Reading a mixed-charge surface: a nanobody against a DUF3489 domain

Here is the chemical problem. The target is a DUF3489 domain-containing protein from Sphingomonadales, and the site we care about is a patchwork. Greasy residues such as A27, L28, I33 and A43 lie among positive K21, R31 and R70 and negative E39, D42 and D71. A binder has to bury some side chains and match charge with others, within a few ångströms of each other.

Our binder is a nanobody, a single antibody domain that reaches its target mainly through three loops, CDR1 to CDR3. I number both chains sequentially. Structures and outcomes alike are computed here, whether a change helps, hurts or does nothing; none is measured.

The target sequence: MSRTTRKAAEQANTSPEPTTKIGTVTALLQRKIGATLAEMMDATGWQPHSTRAVLTGLRKKGHVLEKSKRDDATCYRIVELA

The starting nanobody, our first parent sequence: QVQLQESGGGLVQAGGSLRLSCAASGSIGRINVDGWYRQAPGKLRELVAAINRFGNTLYADSVKGRFTISRDNAKNTVYLQMNSLKAEDTAVYYCNAYVIINGEIHDYWGQGTQVTVSS

Predicted starting complex, target first:
């Protein structure tokens, strides 16, 4: 049996809450089944625009994200880390 | 602690049906049951079906049209209805869940329930 822990890549000199939440979303996206927008919003309390902006930021940092569908919802997954 | 109790496995003839249940309980955080994976001898564990608390589903191609995943959020329980079972469905079936603790994701697995399909 194994327990997997994923954390934010860095929590330098910024507010812990924004860094921790980005870390949580990054960890959700690394799961085999990825995460829908609603799941990421539920985990963070973010609005849809803020959540999409984080996805854009992850891509700009070099993470490779794939989109897929879970019924009518778009699902995102990190398939290659930066 | 988190506990995932799987049930509903067993021996069944090809073409038959089984219904698996995974009930989550524990005293820490909201437990997010994700769905079902399976592992046959000598093979890697593979996704069978997933469902989130919003009802969004995902199925492996090999089970589409034969398996249906569902959930009861009040009971924090996820079900897998398996119809038209085939010998290649023989495996140990595991449910998977996660909990977010201090921004970190902790994965949990059930003990597994054996499904054996005889021809």
């Amino acid at each position: 049996m194994s327990r997997t822990t994923r954390k934010a890549a860095e929590q330098a000199n910024t507010s812990p809450e924004p860094t921790t939440k980005i870390g949580t979303v990054t960890a959700l996206l690394q799961r085999k089944i990825g995460a829908t927008l609603a799941e990421m919003m539920d985990a963070t309390g973010w609005q849809p625009h803020s959540t999409r902006a984080v996805l854009t930021g992850l891509r700009k940092k070099g993470h490779v994200l794939e989109k897929s569908k879970r019924d009518d919802a778009t699902c995102y997954r990190i398939v290659e880390l930066a | 602690q988190v506990q995932l109790q799987e049930s509903g496995g067993g021996l069944v003839q090809a073409g038959g049906s089984l219904r698996l249940s995974c009930a989550a309980s524990g005293s820490i955080g909201r437990i997010n049951v994700d769905g079902w994976y399976r592992q046959a001898p000598g093979k890697l564990r593979e996704l069978v079906a997933a469902i989130n608390r919003f009802g969004n589903t995902l199925y492996a191609d090999s089970v589409k049209g034969r398996f249906t995943i569902s959930r009861d959020n009040a009971k924090n329980t996820v079900y897998l209805q398996m119809n038209s079972l085939k010998a290649e469905d023989t495996a140990v079936y595991y449910c998977n869940a996660y909990v977010i603790i201090n921004g970190e994701i902790h994965d949990y697995w059930g003990q597994g329930t054996q499904v054996t399909v005889s021809s």

In the starting model, R30 and R53 form salt bridges with target D42, D34 pairs with target R31, and F54 lies against A38, E39 and D42. Each design below is compared with the current parent sequence.

1. The first design is I51→F/T57→W/I105→Y. In CDR2, I51 only grazes target R70, while T57 hydrogen-bonds to D71, partly through its backbone. In CDR3, I105 nestles against A27 and L28. Modelled in complex with the target, this variant is seemingly a weaker binder, so the parent sequence stays. The binder settles in a different pose: Y105 now lies against K32 and I33, F51 brushes R31, and W57 has no lasting contact. Perhaps tyrosine, larger and more polar than isoleucine, suits the A27 and L28 patch poorly, but the three replacements can't be separated.

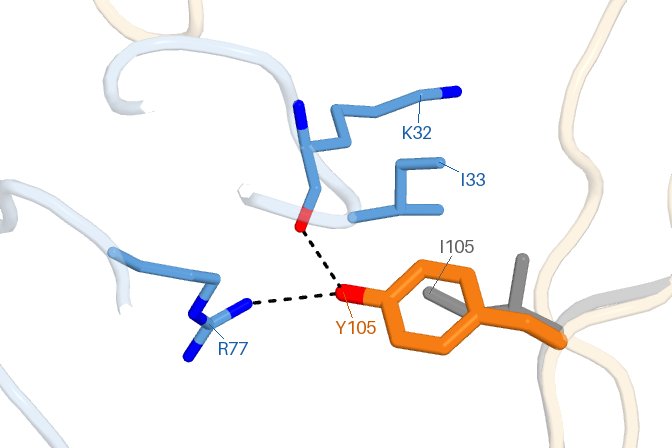
I105→Y near target K32, I33 and R77, with the old side chain in gray, the new one in orange and the target's residues in blue; the old binder is laid onto the new pose. Throughout, dashed lines are the polar contacts of just the one model drawn; a bond that most other predictions lack is treated as absent in the text.

2. Next comes T57→W/E104→V/I105→L. T57 again starts with its hydrogen bonds to D71, and I105 with A27 and L28. E104, in CDR3, forms a salt bridge with target K7. The computed ranking places this design above the parent sequence, and it becomes the new parent. W57 keeps a backbone hydrogen bond to D71 and adds side-chain contact there. L105 holds the same two greasy neighbors, while V104 gives up the salt bridge and just grazes T24. Tryptophan's larger surface may help repay that loss, though the trio is tested only together.

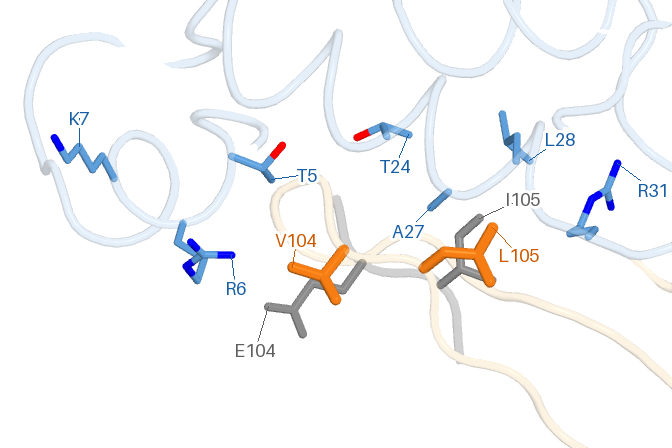
I105→L and E104→V, shown with target residues including K7, T24, A27 and L28.

3. Now D34→M/N56→E/L58→Y. D34, in CDR1, pairs with target R31 and touches I33, despite sitting near like-charged E39. In CDR2, N56 contacts R70 and A73 and gives R70 a backbone hydrogen bond, while L58 rests on I33. Here the set is predicted to lower binding sharply, and the parent sequence stands. The model no longer places the binder reliably, so there are no new contacts to read. One plausible contributor is methionine, which has no charge to offer R31.

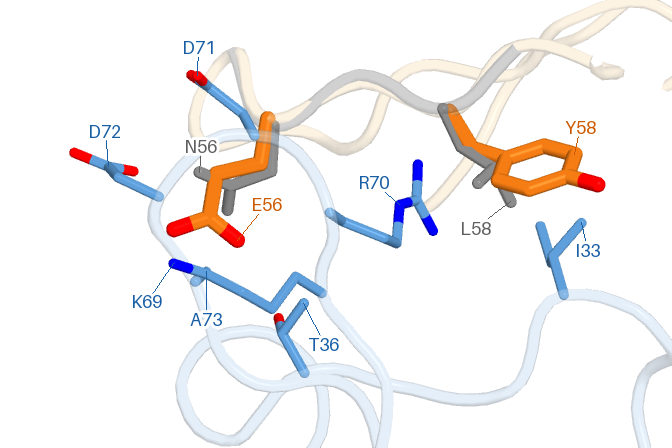
N56→E and L58→Y, laid onto the earlier design's pose, near target I33, R70 and A73.

4. This design is D34→W/N102→K/G103→E. D34 has the same R31 pairing as before. N102, in CDR3, just reaches T20, and its neighbor G103 makes a backbone hydrogen bond to T24. In the binder, these replacements are modelled as strongly weakening binding to the target; the parent sequence is kept. Again no trustworthy placement emerges. Tryptophan is both uncharged and much bulkier than aspartate, which may cost the R31 pairing, but the two CDR3 changes could matter too.

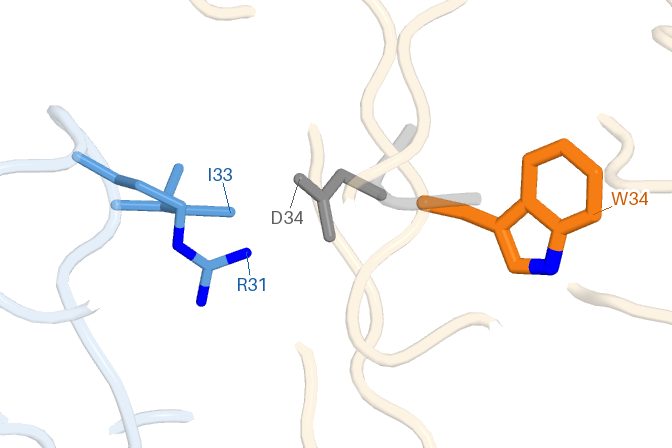
D34→W, laid onto the earlier design's pose, beside target R31 and I33.

5. Two replacements this time, L58→E/N102→H. L58 rests on target I33, and N102 makes only slight contact with T20. Annotation for the pair: strongly affinity-reducing, as a prediction. The parent sequence is unchanged, and the variant's binding pose is too uncertain to interpret. A charged glutamate is a poor partner for greasy I33, which may be part of the trouble.

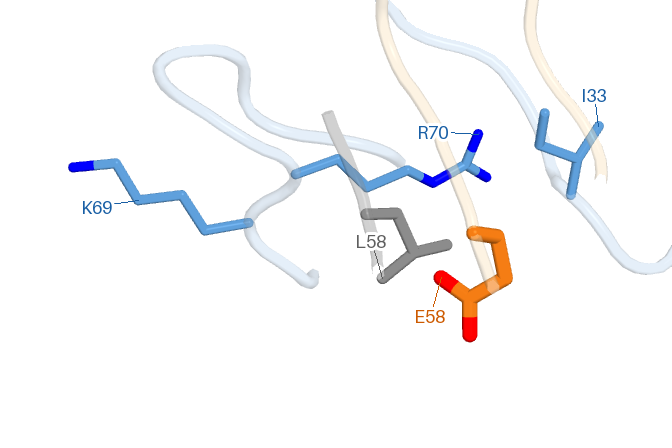
L58→E near target I33, K69 and R70.

6. We stay in CDR3 with G103→D/D107→L. G103 offers only its backbone hydrogen bond to T24, and D107 has no lasting contact with the target. Modelled in complex, this variant is seemingly a stronger binder, and it becomes the parent sequence. D103 keeps the bond to T24, touches T19 and T20, and gains a salt bridge with K21. L107 still has no stable partner. The new pairing of opposite charges is the likely benefit, although D107→L came along with it.

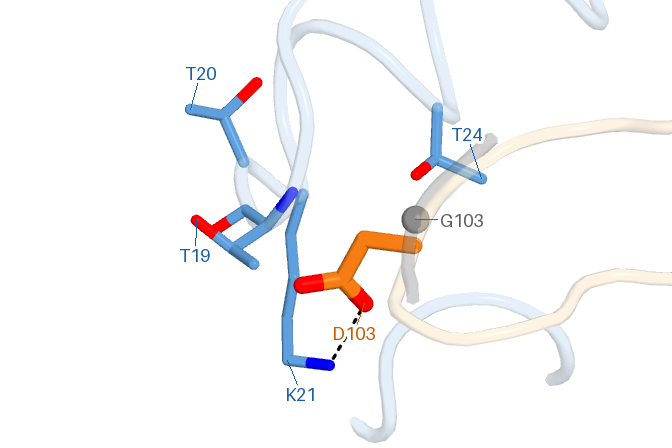
G103→D near target T19, T20, K21 and T24, with the old binder laid onto the new pose.

7. Consider R53→K/L107→T/Y108→W. R53, in CDR2, forms a salt bridge with target D42. L107 and Y108, late in CDR3, have no lasting target contact. The computed ranking puts this design far below the parent sequence, which therefore remains. The model gives no dependable pose. Lysine keeps the positive charge, and the other two positions were hardly engaged, so the contacts do not explain the size of the drop.

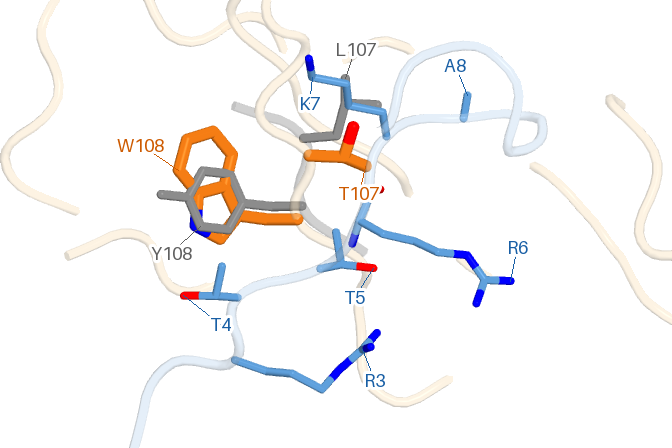
L107→T and Y108→W, laid onto the earlier design's pose, near target residues including R3, R6 and K7.

8. The next design is R30→Q/D34→E/N56→L. R30, in CDR1, pairs with D42; D34 pairs with R31; N56 touches R70 and A73 and bonds to R70 through its backbone. Here the combination is predicted to lower binding markedly. The parent sequence holds, and the variant's placement cannot be trusted. Glutamine has no charge to match D42, which may contribute, but no single replacement can be blamed.

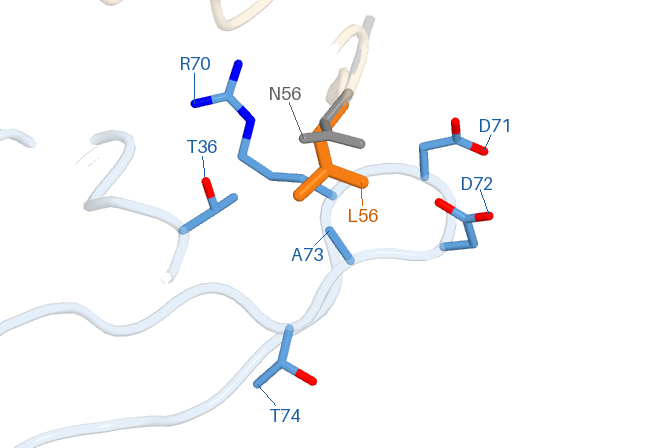
N56→L, laid onto the earlier design's pose, near target T36, R70 and A73.

9. Then F54→L/W57→E/Y108→Q. F54, in CDR2, lies across target A38, E39 and D42. W57 touches D71 and shares a backbone hydrogen bond with it, while Y108 has no settled contact. In the binder, this set is modelled as greatly weakening binding to the target, so the parent sequence carries on. The predicted complex is too uncertain to describe. Glutamate at 57 would put negative charge near negative D71, a likely source of repulsion.

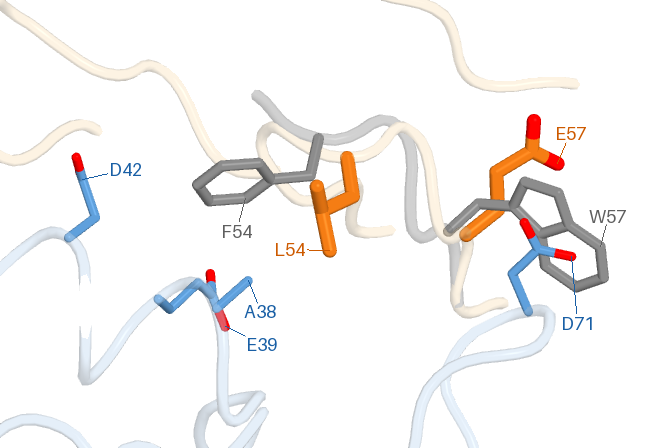
F54→L and W57→E, laid onto the earlier design's pose, near target A38, E39, D42 and D71.

10. Here we try V33→I/N56→Q/Y108→F. V33, in CDR1, and Y108 have no lasting target contact. N56 touches R70 and A73 and makes its backbone bond to R70. Annotation for the set: affinity-enhancing, as a prediction, and this is now the parent sequence. Q56 keeps the backbone bond, hydrogen-bonds to T36, and lies against T36 and A73. I33 and F108 remain without stable partners. Glutamine's longer polar side chain plausibly helps by reaching T36, though the other two changes may contribute.

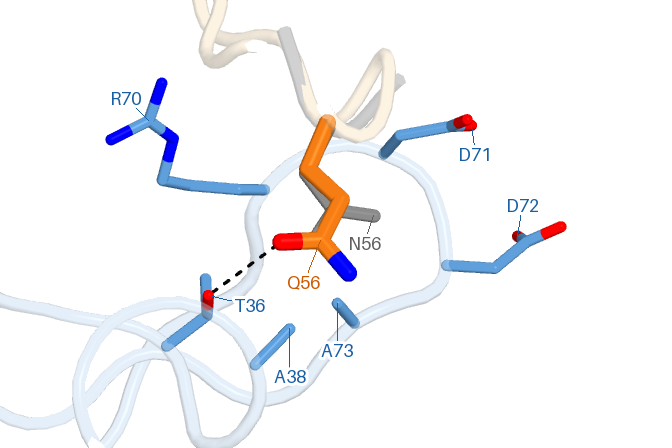
N56→Q near target residues including T36, R70 and A73.

11. A pair follows, D34→N/I100→T. D34 still pairs with target R31, and I100, in CDR3, sits against T24 and A43. Modelled with the target, the variant is seemingly a much weaker binder. The parent sequence stays, and no reliable pose appears. Asparagine is nearly aspartate's size but neutral, so losing the charge match with R31 may matter; I100→T is an equally open suspect.

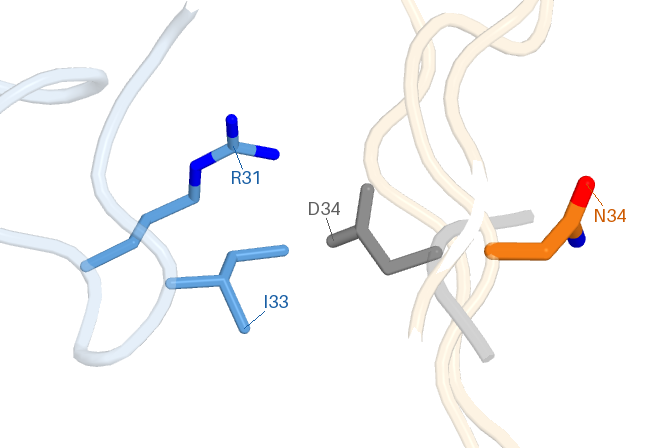
D34→N, laid onto the earlier design's pose, beside target R31 and I33.

12. Now F54→A/Y98→M/F108→I. F54 covers A38, E39 and D42. Y98, in CDR3, contacts L28 and R31, and F108 touches nothing steadily. The computed ranking drops this design far below the parent sequence, which is retained. The binder is not placed with confidence. Alanine is far smaller than phenylalanine, and probably leaves much of that surface uncovered.

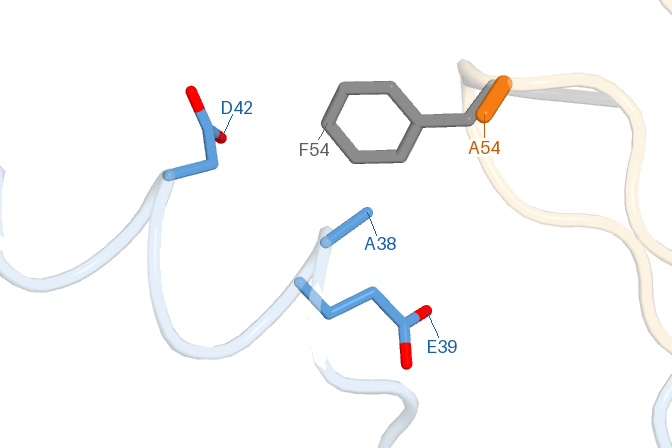
F54→A, laid onto the earlier design's pose, near target A38, E39 and D42.

13. Consider L58→F/Y98→H. L58 rests on target I33 and R70, and Y98 on L28 and R31. Here the pair is predicted to hold binding about steady, so the parent sequence is not replaced. F58 only skims K69 and R70, while H98 hydrogen-bonds to R31. Elsewhere L105 gains contact with R31 and A50 loses I33. The gains near R31 may roughly offset the lost greasy contact.

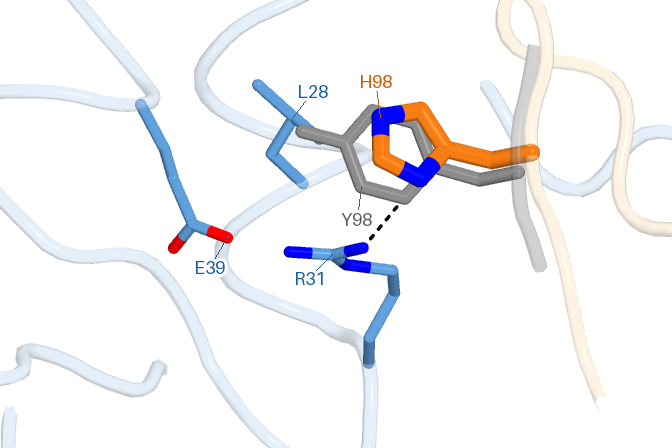
Y98→H near target L28, R31 and E39.

14. This one is W57→Q/I100→T/L107→V. W57 contacts D71 and hydrogen-bonds to it, I100 sits against T24 and A43, and L107 grazes R31. In the binder, the three together are modelled as severely weakening binding to the target. The parent sequence survives, with no usable pose for the variant. Threonine is more polar than isoleucine and may fill the space beside A43 less well, but W57→Q is changed at the same time.

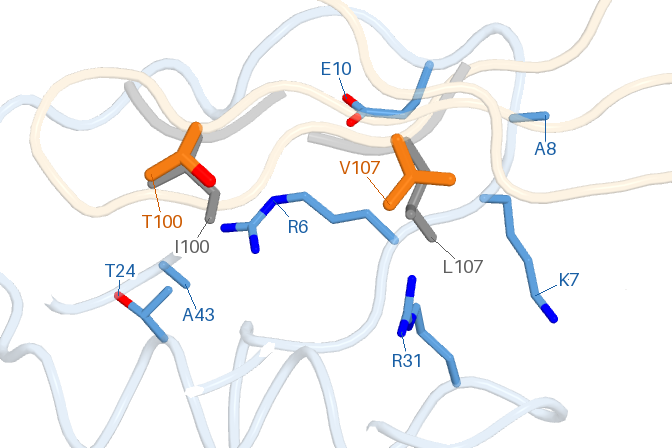
L107→V and I100→T, laid onto the earlier design's pose, near target residues including T24, R31 and A43.

15. Next, N52→D/F54→V/L107→K. N52, in CDR2, hydrogen-bonds to target E39; F54 covers A38, E39 and D42; L107 brushes R31. Annotation for this set: strongly affinity-reducing, by prediction. We keep the parent sequence, and the variant's pose is unresolved. Aspartate at 52 would face E39 with like charge, a probable penalty, though not an isolated one.

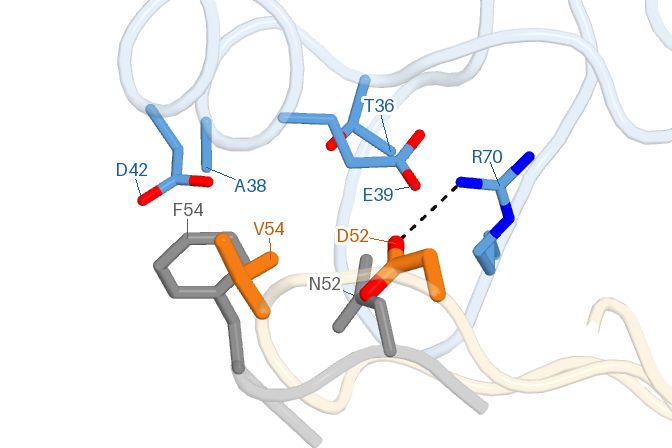
N52→D and F54→V near target residues including A38, E39 and D42.

16. Back to CDR3 with D103→F/V104→T. D103 touches T20, pairs with K21 and makes a backbone bond to T24; V104 grazes T24. Modelled in complex, the variant is seemingly no different as a binder, and the parent sequence stays. The pose shifts. F103 keeps the T24 bond and spreads over P18, T19, T20 and K21, T104 meets P18, and L105 gains R31. Broader contact may compensate for the lost salt bridge.

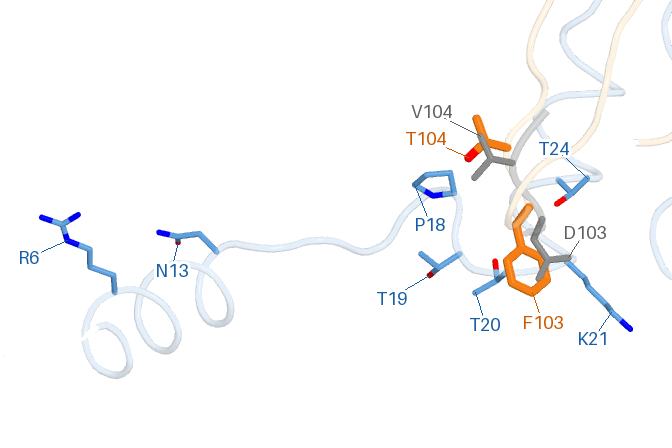
D103→F and V104→T near target residues including P18, T20, K21 and T24.

17. Three CDR3 replacements, V104→S/H106→I/L107→E. V104 and L107 make only passing contact, with T24 and R31 respectively, and H106 has none that lasts. The computed ranking sets this design level with the parent sequence, which is kept. S104 still grazes T24, I106 and E107 find no stable partner, and Y98 loses its contact with R31. The likely reason for so little change is that these three side chains contribute little at the interface.

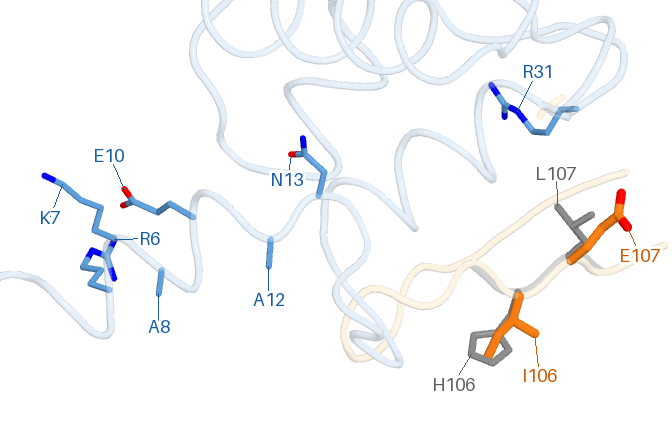
L107→E and H106→I near target residues including R6, K7 and R31.

18. Then R53→S/D103→Q. R53 pairs with D42, and D103 pairs with K21 while touching T20 and bonding to T24 through its backbone. Here the pair is predicted to keep binding about steady; the parent sequence is unchanged. In a shifted pose, S53 has no lasting contact, while Q103 touches T19 and T20 and keeps the T24 bond. Two salt bridges vanish without a predicted cost, and the contacts do not fully explain why.

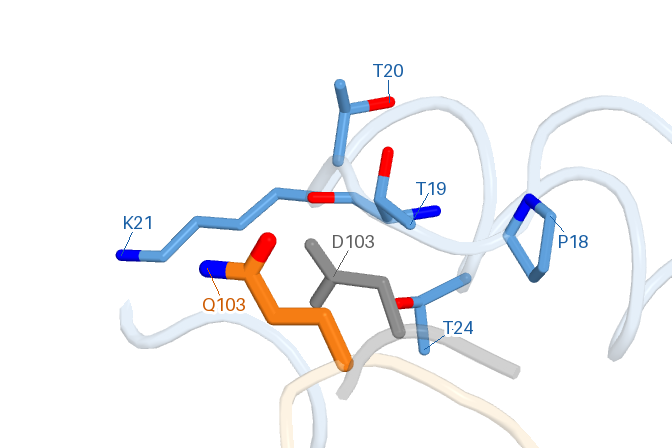
D103→Q near target P18, T19, T20, K21 and T24.

19. Finally R53→K/F108→I. R53 pairs with D42, and F108 has no settled contact. In the binder, these replacements are modelled as leaving binding to the target about as it is, so the parent sequence stands. K53 keeps the salt bridge and lies against D42, while I108 still touches nothing steadily. Lysine carries the same charge as arginine, which fits the even result.

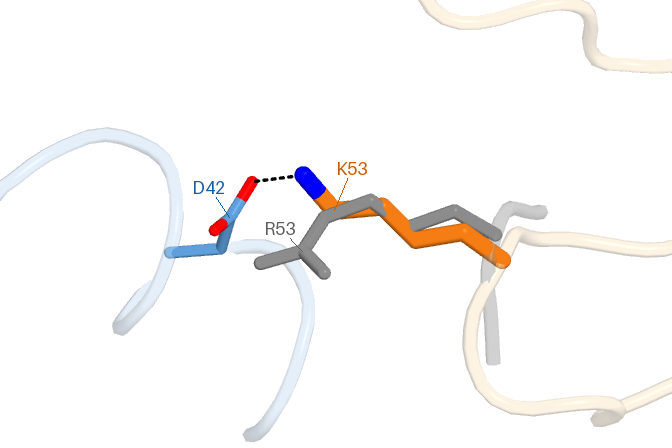
R53→K beside target D42.

The best design overall is therefore the one from paragraph 10, combining V33→I, N56→Q, T57→W, G103→D, E104→V, I105→L, D107→L and Y108→F. It is predicted to bind far better than the starting nanobody, with a confidently modelled interface.

The final binder sequence: QVQLQESGGGLVQAGGSLRLSCAASGSIGRINIDGWYRQAPGKLRELVAAINRFGQWLYADSVKGRFTISRDNAKNTVYLQMNSLKAEDTAVYYCNAYVIINDVLHLFWGQGTQVTVSS

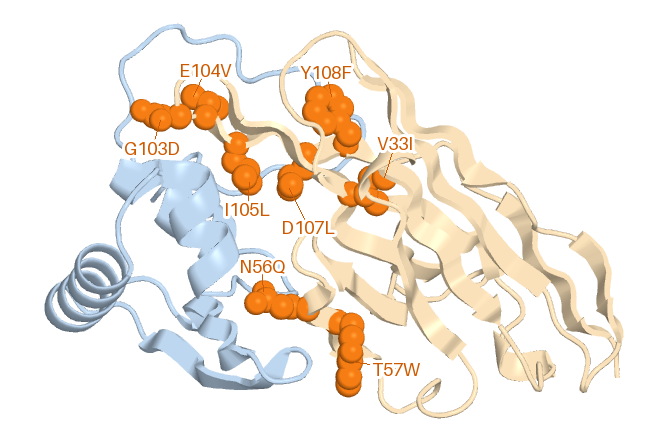
The whole final complex, with the target in pale blue, the binder in pale orange, and the side chains that differ from the start as orange spheres.

So what does this target want from a binder? The predictions favor aspartate at 34, facing R31: methionine, tryptophan, glutamate and asparagine all appear in designs that fall sharply, though always with other changes. They favor phenylalanine at 54, over A38, E39 and D42, where leucine, alanine and valine share the same fate under the same caveat. Keep isoleucine at 100, near T24 and A43, since both designs with threonine there collapse. At 58, leucine suits I33; phenylalanine is tolerated in one pair, while tyrosine and glutamate appear only in failing sets.

Around the edge, glutamine at 56 reaches T36, and tryptophan at 57 works beside D71 in the best design, though it did not rescue the first one. Leucine at 105 fits A27 and L28. Aspartate at 103 can pair with K21, yet phenylalanine and glutamine hold level there, so that charge looks helpful rather than essential. Position 53 accepts lysine or serine in some settings, and 104 is forgiving.

Above all, avoid adding negative charge beside E39 or D71, or giving up the charge match at R31. Those cautions come from combined replacements, so treat them as well-motivated predictions, not isolated effects.